Side-chain recognition between a minibinder and a Helicobacter methyltransferase

The target was the methylated-DNA--protein-cysteine methyltransferase from Helicobacter.

Target sequence: MTLYHYYFKTPKSFPLEYLHLCANESHLLRLDFDATNFSHHTPMNTPLKLSVQALERYFLGQLFEFDAPLDLIGTFFQKQVWSALMTIPYGKTKSYDEIAKLINNPKSCRAIGNANRNNPISLIVPCHRVVRKNGALGGYNGGIEVKKWLLEFESKILNERAKNFLIS

Starting minibinder sequence: MTPEEFEKLLERRLEKAVREGVVPSKKLERKMRKLFKKKIEKIKKEGKPLSEEEIRRVREEFFRKFLEKYKKL

In silico complex, binder last:
Amino acid sequence: MTLYHYYFKTPKSFPLEYLHLCANESHLLRLDFDATNFSHHTPMNTPLKLSVQALERYFLGQLFEFDAPLDLIGTFFQKQVWSALMTIPYGKTKSYDEIAKLINNPKSCRAIGNANRNNPISLIVPCHRVVRKNGALGGYNGGIEVKKWLLEFESKILNERAKNFLIS
Amino acid sequence: MTPEEFEKLLERRLEKAVREGVVPSKKLERKMRKLFKKKIEKIKKEGKPLSEEEIRRVREEFFRKFLEKYKKL
């Protein structure tokens, strides 16, 4: 299997400088926050180009839903969790127990945390939108500062775009 | 502005919001249409053109209600 890699440069305000994208011939497979190892150099293929275009629009506040082709590889339980995460609207959060209810497995909160840690395509599969019931952020693959940044960014953009829709 | 003109403005804005993903579900879209229709019918019964201040107040009410409904998705 041929793998394609790209190191996406983030905005200056973002806590990490690069995102690492990995795709096969047809689908995005990974998005990771490790920006310190640039060991892979390949041409961009179609799934990488689509993912990069979507990320550019996301960071400009112009994209609320990703449509890049993804292949989520994992256990049945992990895929249930990741699919449920993808239903959380832009700028909204859900608690771990709310996700557990969505997948009809209400006692699975700890296992959902583990599934979030194993999220292969961070940001696009939005595990940053899952928080603890008491409002604490919990863990995140890119670290707590990245999670906070993403949540604050999405909330700000949603408010601004809703104002444009209804007020201006 | 007439109530009919205001109704057309709201419908254009909602269509744009749906295209741009600000309104991400058909359920939310239907709730916003219902909210708009109900308010416009009340305004039409009053039989007067809307002042700029009245338009601003109504749009701010819709914005607040949009955020409330969005939270329930």

Binding was never measured, and every structure and outcome described here is a computed prediction.

The first trial, F63Y, was predicted to be highly advantageous and became the running best. In the binder's third helix, Phe63 had packed against the target's Ala162, Lys163, Leu166 and Ile167. Tyrosine kept the aromatic ring and the same partners while adding a hydroxyl group, so the contacts alone did not explain the size of the gain.

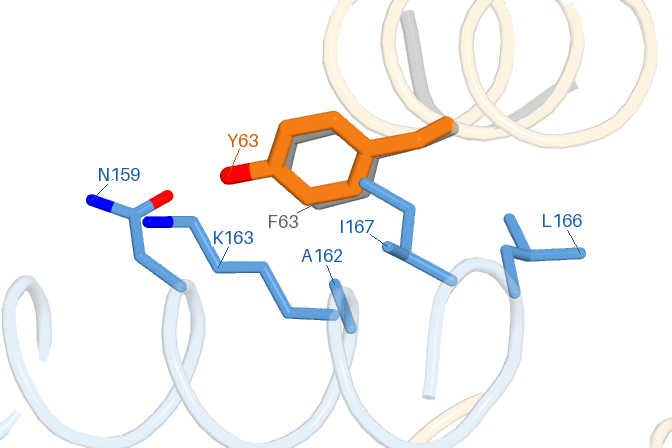
F63Y beside target Asn159, Ala162, Lys163, Leu166 and Ile167, with the old side chain gray, the new one orange and the target's residues blue. In every panel, a dashed line is a polar contact in that particular model; only those that persist from model to model count as bonds in the text.

Trial 2 paired F36L with Y70H and ranked far lower than the running best. Phe36, in the binder's second helix, had rested on target Phe165 and Leu166. Tyr70, in its third, had lain against target Pro89, Lys92 and Leu158 and hydrogen-bonded to the backbone of Tyr90. The variant could not be placed reliably on the target. Both replacements were smaller and may have left gaps, but their effects could not be separated.

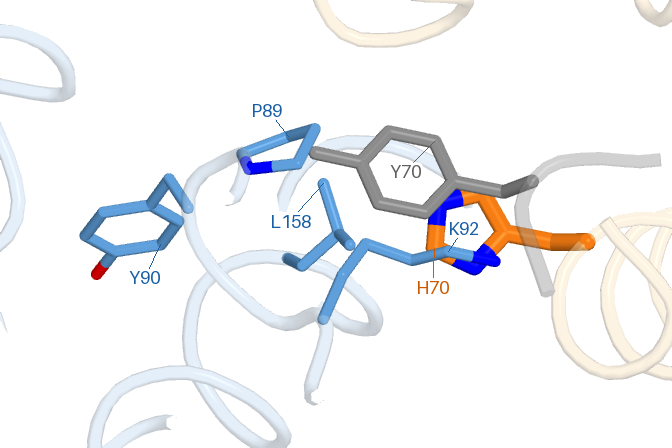
Y70H with target Pro89, Tyr90, Lys92 and Leu158.

Y63H, in trial 3, was computed to be strongly unfavorable. No dependable complex emerged to show what became of the packing on target Ala162, Lys163, Leu166 and Ile167. Histidine is smaller and more polar than phenylalanine or tyrosine, which suggested that this largely nonpolar patch needed a larger, more hydrophobic ring.

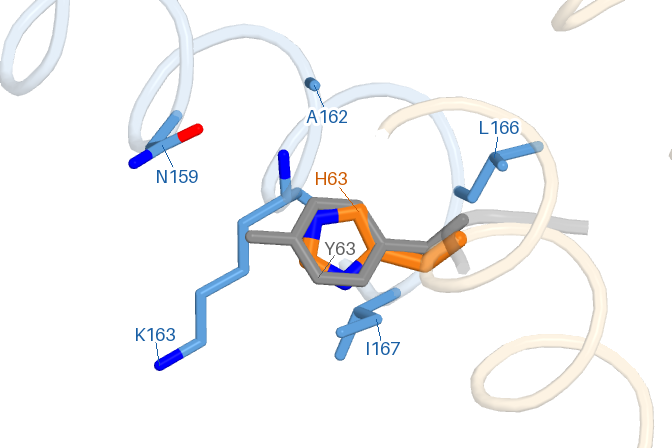
Y63H with target Asn159, Ala162, Lys163, Leu166 and Ile167.

Trial 4 introduced L14F, which was predicted to be severely damaging. Leu14, in the binder's first helix, had packed on target Phe165, and with phenylalanine there the binding mode became uncertain. Aromatic rings often pair well, but this one may have been too bulky for the space that leucine filled.

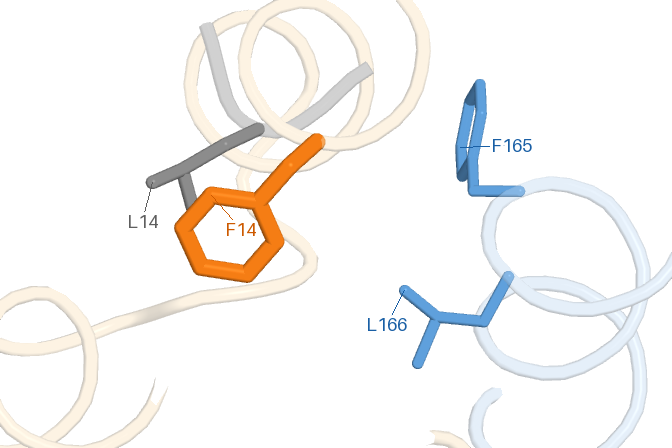
L14F near target Phe165 and Leu166.

A17S and P24N, combined in trial 5, ranked far below the running best. Ala17 of the binder's first helix had touched target Phe165, while Pro24 in the following loop only grazed target Pro89. The pair yielded no trustworthy model of the complex. A polar hydroxyl beside the target's ring could have been costly, as could the loss of proline's restraint on the loop.

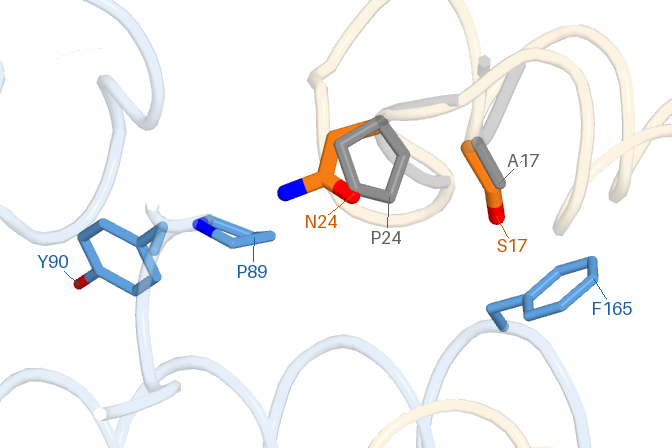
A17S and P24N with target Pro89, Tyr90 and Phe165.

In trial 6, Y63S with L73Q was computed to be very unfavorable, and the binder's placement was again unresolved. Serine removed the ring that had covered target Ala162, Lys163, Leu166 and Ile167, and glutamine put a polar group where the binder's terminal Leu73 had met target Pro89. The result agreed with a need for a large ring at position 63, although either mutation could have contributed.

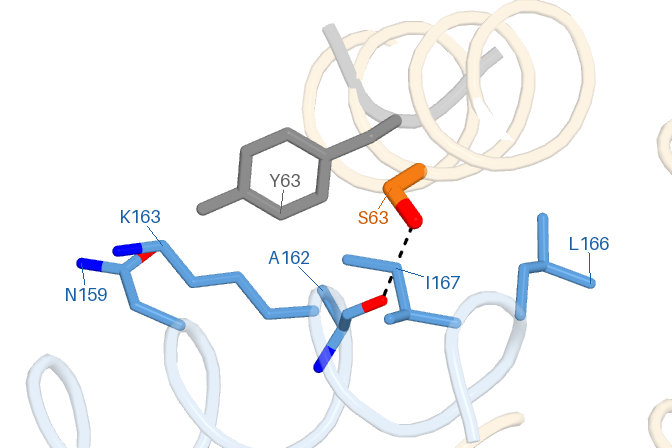
Y63S with target Asn159, Ala162, Lys163, Leu166 and Ile167.

Trial 7, L67M, ranked higher and was carried forward with F63Y as the new running best. Leu67, in the binder's third helix, had only brushed target Asn159 and Ala162, whereas Met67 packed on target Leu158. The binder's Tyr63 also gained a hydrogen bond to target Asn159, while its Glu60 lost contact with target Ile167. The longer, unbranched methionine probably reached nonpolar surface that leucine could not, and it may have let the tyrosine hydroxyl settle beside a partner.

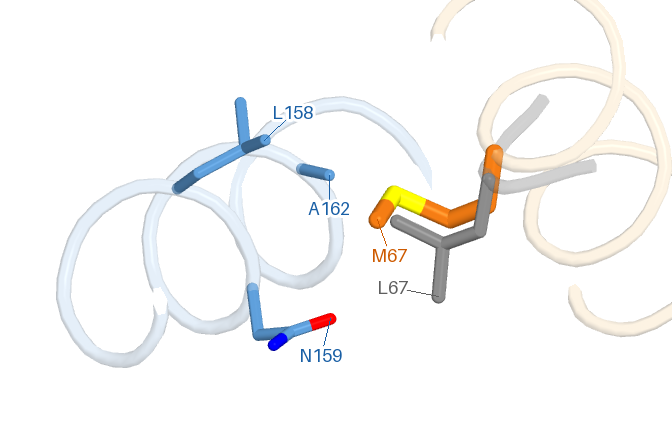
L67M with target Leu158, Asn159 and Ala162.

V22L was predicted to be damaging in trial 8. In the loop after the binder's first helix, leucine touched target Phe64 and Arg161 just as valine had. Elsewhere, the binder's Phe6 and Leu10 gained contact with target Leu166, and its Arg13 with target Ser168. However, binder Ala17 and Val23 came away from target Phe165, and Arg13 lost its hydrogen bond to the target's Asn164 backbone. The larger side chain seemed to shift the first helix, trading established contacts for less useful ones.

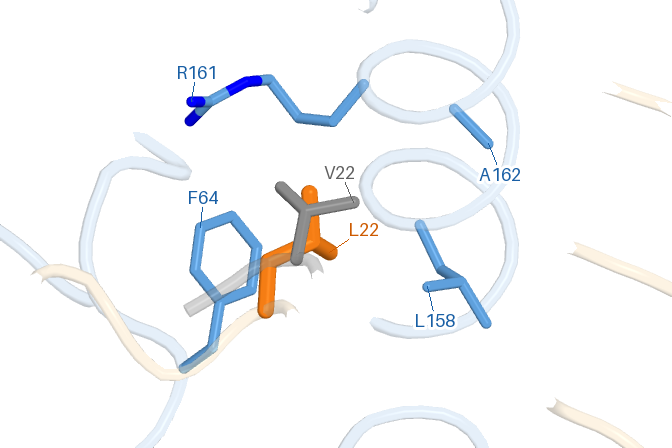
V22L with target Phe64, Leu158, Arg161 and Ala162.

Trial 9, R59E, was predicted to be tolerated, with no clear change, and was not adopted. Arg59, in the binder's third helix, had packed on target Leu166 and Ile167 and hydrogen-bonded to the backbone of those residues and of Ser168. Glutamate kept the packing but confined its hydrogen bonding to Ser168. The binder's Arg13 also exchanged its bonds to the target backbone for one to the Ser168 side chain. Since reversing the charge mattered so little, the packing may have counted for more than any particular polar contact.

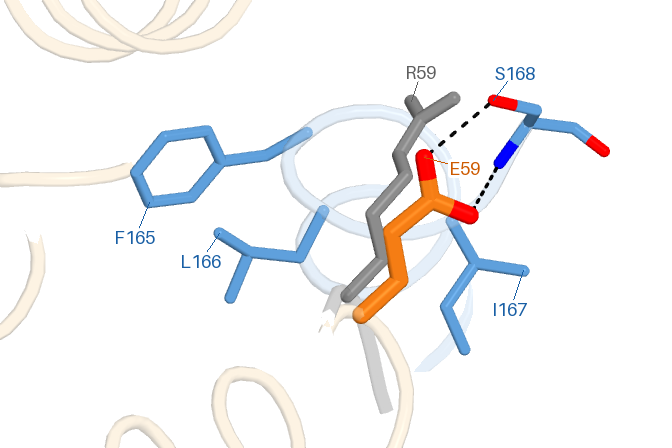
R59E with target Phe165, Leu166, Ile167 and Ser168.

Trial 10 joined V22L to R59E and ranked lower than the running best. Binder Leu22 added target Phe165 to its partners, and binder Glu20 touched target Phe64, but the binder's Val23 and Phe36 both left Phe165. Glu59 kept its packing without hydrogen bonds, and binder Arg13 lost its bond to the target's Asn164 backbone. The separate trials pointed to V22L as the likelier cause.

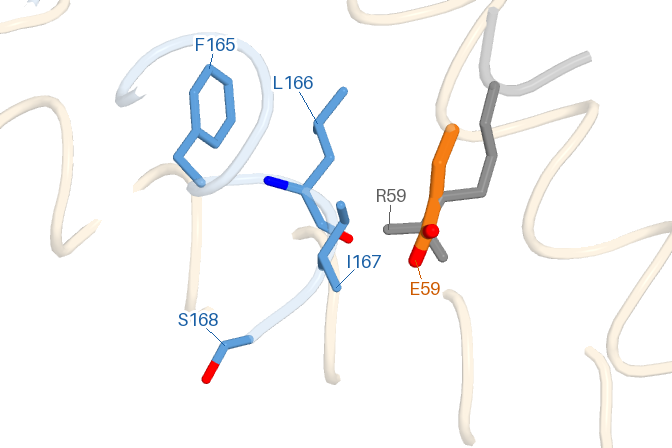
R59E with target Phe165, Leu166, Ile167 and Ser168.

E20D with V22L, in trial 11, was computed to be strongly unfavorable. Asp20, in the binder's first helix, kept the salt bridge to target Arg161 but packed on target Phe64 instead of against the arginine. Binder Leu22 again reached target Phe165, which lost its contact with binder Val23 and its backbone hydrogen bond from binder Arg13. The penalty exceeded that of V22L alone, suggesting that the shorter acid added a cost in this combination even though the charge pair survived.

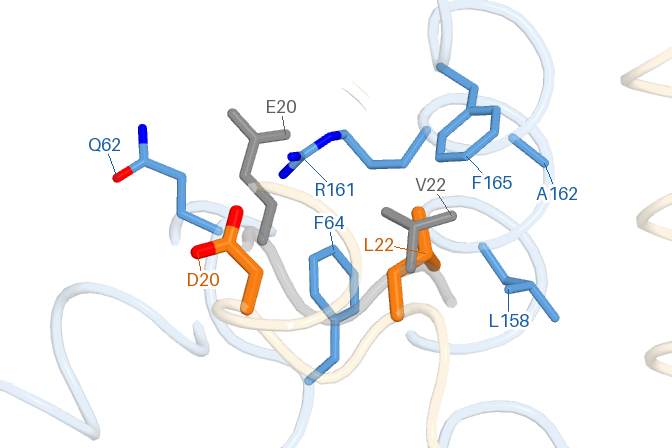
V22L and E20D with target Gln62, Phe64, Leu158, Arg161, Ala162 and Phe165.

Trial 12, R13K, ranked below the running best. From the binder's first helix, Arg13 had packed on target Phe165 and hydrogen-bonded to the backbone of Asn164, Phe165 and Ser168. Lysine retained the packing, but of those bonds it kept only the one to Asn164. Arginine's broad guanidinium group can engage several carbonyl oxygens at the end of a helix, and lysine's compact amino group was apparently a poorer substitute despite its equal charge.

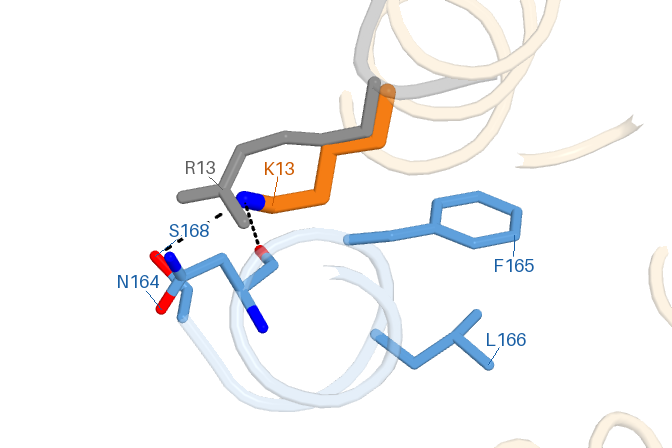
R13K with target Asn164, Phe165, Leu166 and Ser168.

L14I was predicted to be highly damaging in trial 13. Isoleucine still touched target Phe165, but the binder's Val23 and Phe36 no longer did, and its Arg13 lost the hydrogen bond to that residue's backbone. Isoleucine matches leucine in size but branches closer to the main chain. Taken with L14F, this suggested that the pocket around the target's ring depended on leucine's particular shape.

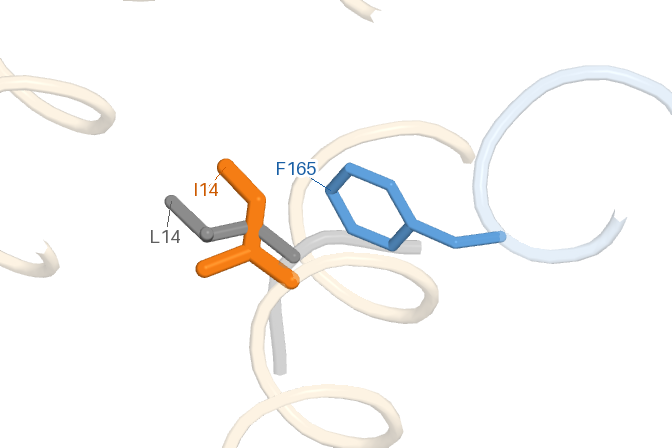
L14I beside target Phe165.

Trial 14, L14Y, ranked far lower than the running best. The binder's leucine contact with target Phe165 gave way to a complex too uncertain to interpret. Tyrosine brought both bulk and a polar hydroxyl, and the outcome fitted the idea of a closely fitted site in which neither a ring nor a differently branched chain could replace leucine.

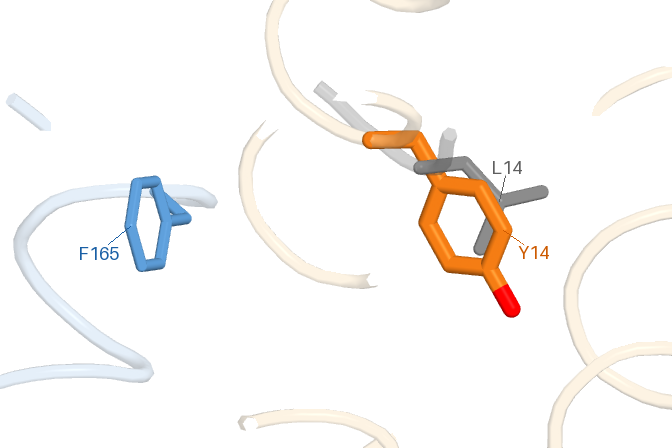
L14Y beside target Phe165.

In trial 15, K71F was computed to be very unfavorable. Lys71, near the end of the binder's third helix, had hydrogen-bonded to target Lys92 through its own backbone, and the variant had no well-defined position on the target. Phenylalanine could in principle make the same bond, so the contacts offered little explanation, though a bulky nonpolar ring may have suited this polar spot poorly.

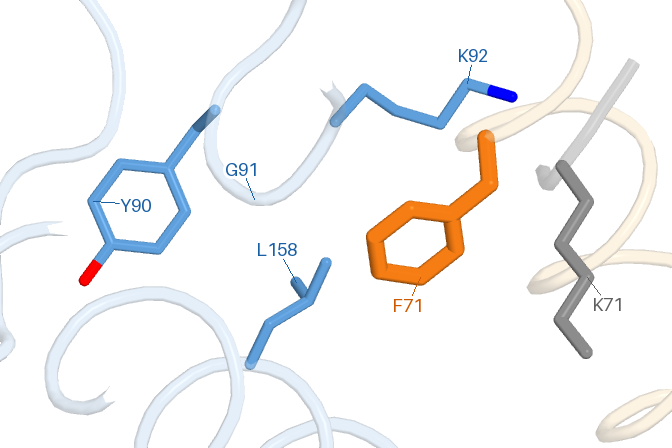
K71F with target Tyr90, Gly91, Lys92 and Leu158.

Trial 16, L9E with K71S, was predicted to be advantageous, and both mutations entered the running best. Position 9, in the binder's first helix, made no lasting contact with the target before or after, and Ser71 preserved the backbone hydrogen bond to target Lys92. Binder Glu60 regained target Ile167, while binder Arg59 lost its bond to the target's Leu166 backbone. Serine may have eased charge repulsion near Lys92, and glutamate may have suited the binder's surface, but neither was tested alone.

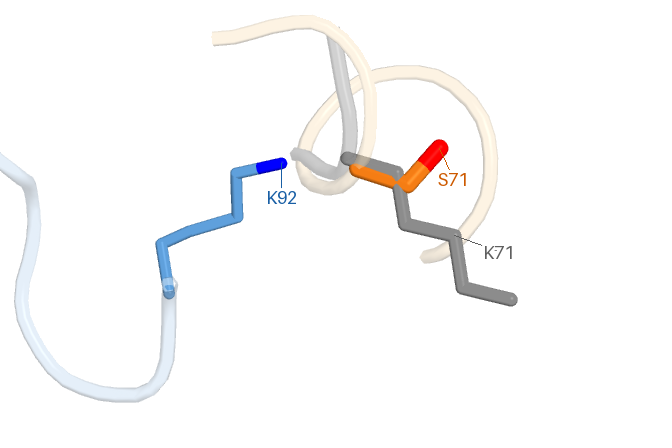
K71S beside target Lys92.

E60D, in trial 17, was predicted to be tolerated, ranking about level with the running best, and was not kept. Glu60, in the binder's third helix, had packed on target Ile167, which the shorter aspartate scarcely reached. That contact therefore appeared to contribute little.

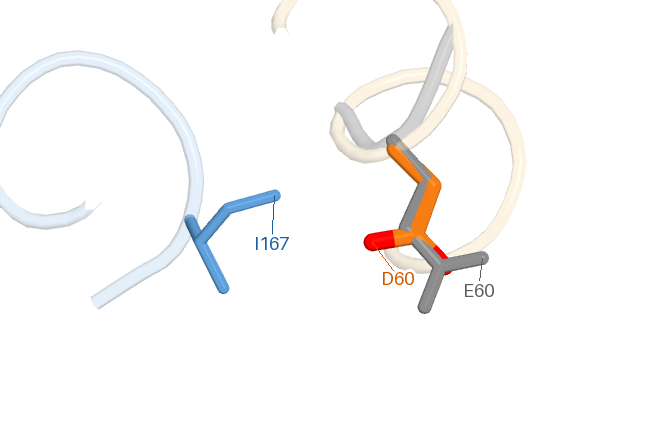
E60D beside target Ile167.

Trial 18 combined R59W with S71D and ranked far lower. Binder Trp59 still packed on target Leu166 and Ile167 but lacked arginine's hydrogen bond to the Ile167 backbone. Binder Asp71 lost the backbone bond to target Lys92 and hardly touched it, despite their opposite charges. The binder's Arg13, Val22 and Phe36 also lost their links to target Asn164, Arg161 and Phe165, respectively. Such scattered losses suggested a shift of the whole binder, which could not be assigned to either mutation.

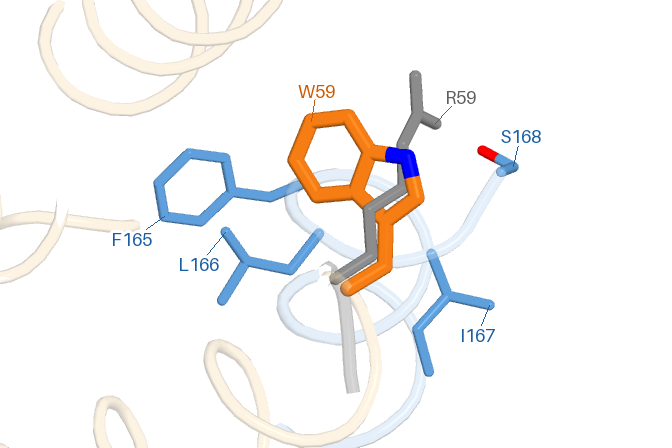
R59W with target Phe165, Leu166, Ile167 and Ser168.

The best design overall came from trial 16 and carried L9E, F63Y, L67M and K71S. It ranked far higher than the starting design, and its interface was predicted with confidence.

Final sequence: MTPEEFEKELERRLEKAVREGVVPSKKLERKMRKLFKKKIEKIKKEGKPLSEEEIRRVREEFYRKFMEKYSKL

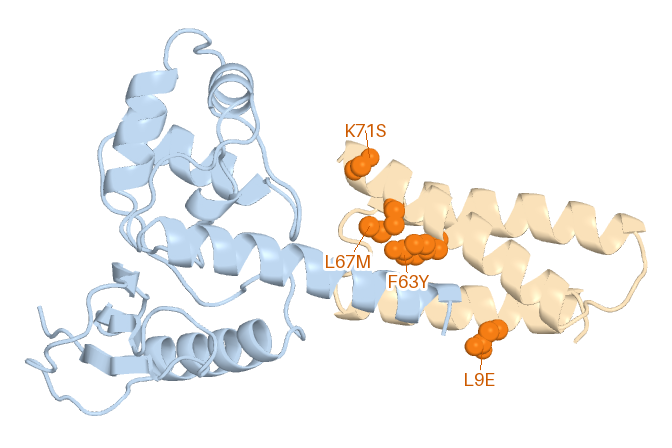
The final complex, with the target pale blue, the binder pale orange and the side chains that differ from the start shown as orange spheres.

The predictions favored a binder that closely enclosed the target's helix from Leu158 to Ile167. Target Phe165 lay among binder Arg13, Leu14, Ala17, Val23, Phe36 and Phe66, and target Leu166 was covered by binder Phe36, Arg59, Phe62, Tyr63 and Phe66. On the binder, the clearest preferences were leucine at 14, compact valine at 22, tyrosine at 63 and flexible methionine at 67 to reach target Leu158. The favored polar contacts were binder Arg13 on the backbone at the end of the target helix, binder Glu20 on target Arg161 and binder Tyr63 on target Asn159.

The target's loop from Pro89 to Lys92 was held by binder Tyr70, Leu73 and the backbone of position 71, where serine or lysine was compatible. Evidence for the particular side chains at binder positions 17, 20, 24, 36, 70 and 73 came only from paired mutations. Position 59 accepted arginine or glutamate, and position 60 either acid. The predictions argued against aromatic or beta-branched residues at 14, lysine at 13, leucine at 22, a smaller polar residue at 63 and phenylalanine at 71. Above all, they favored preserving the fit around target Phe165, where even conservative mutations could displace neighboring contacts.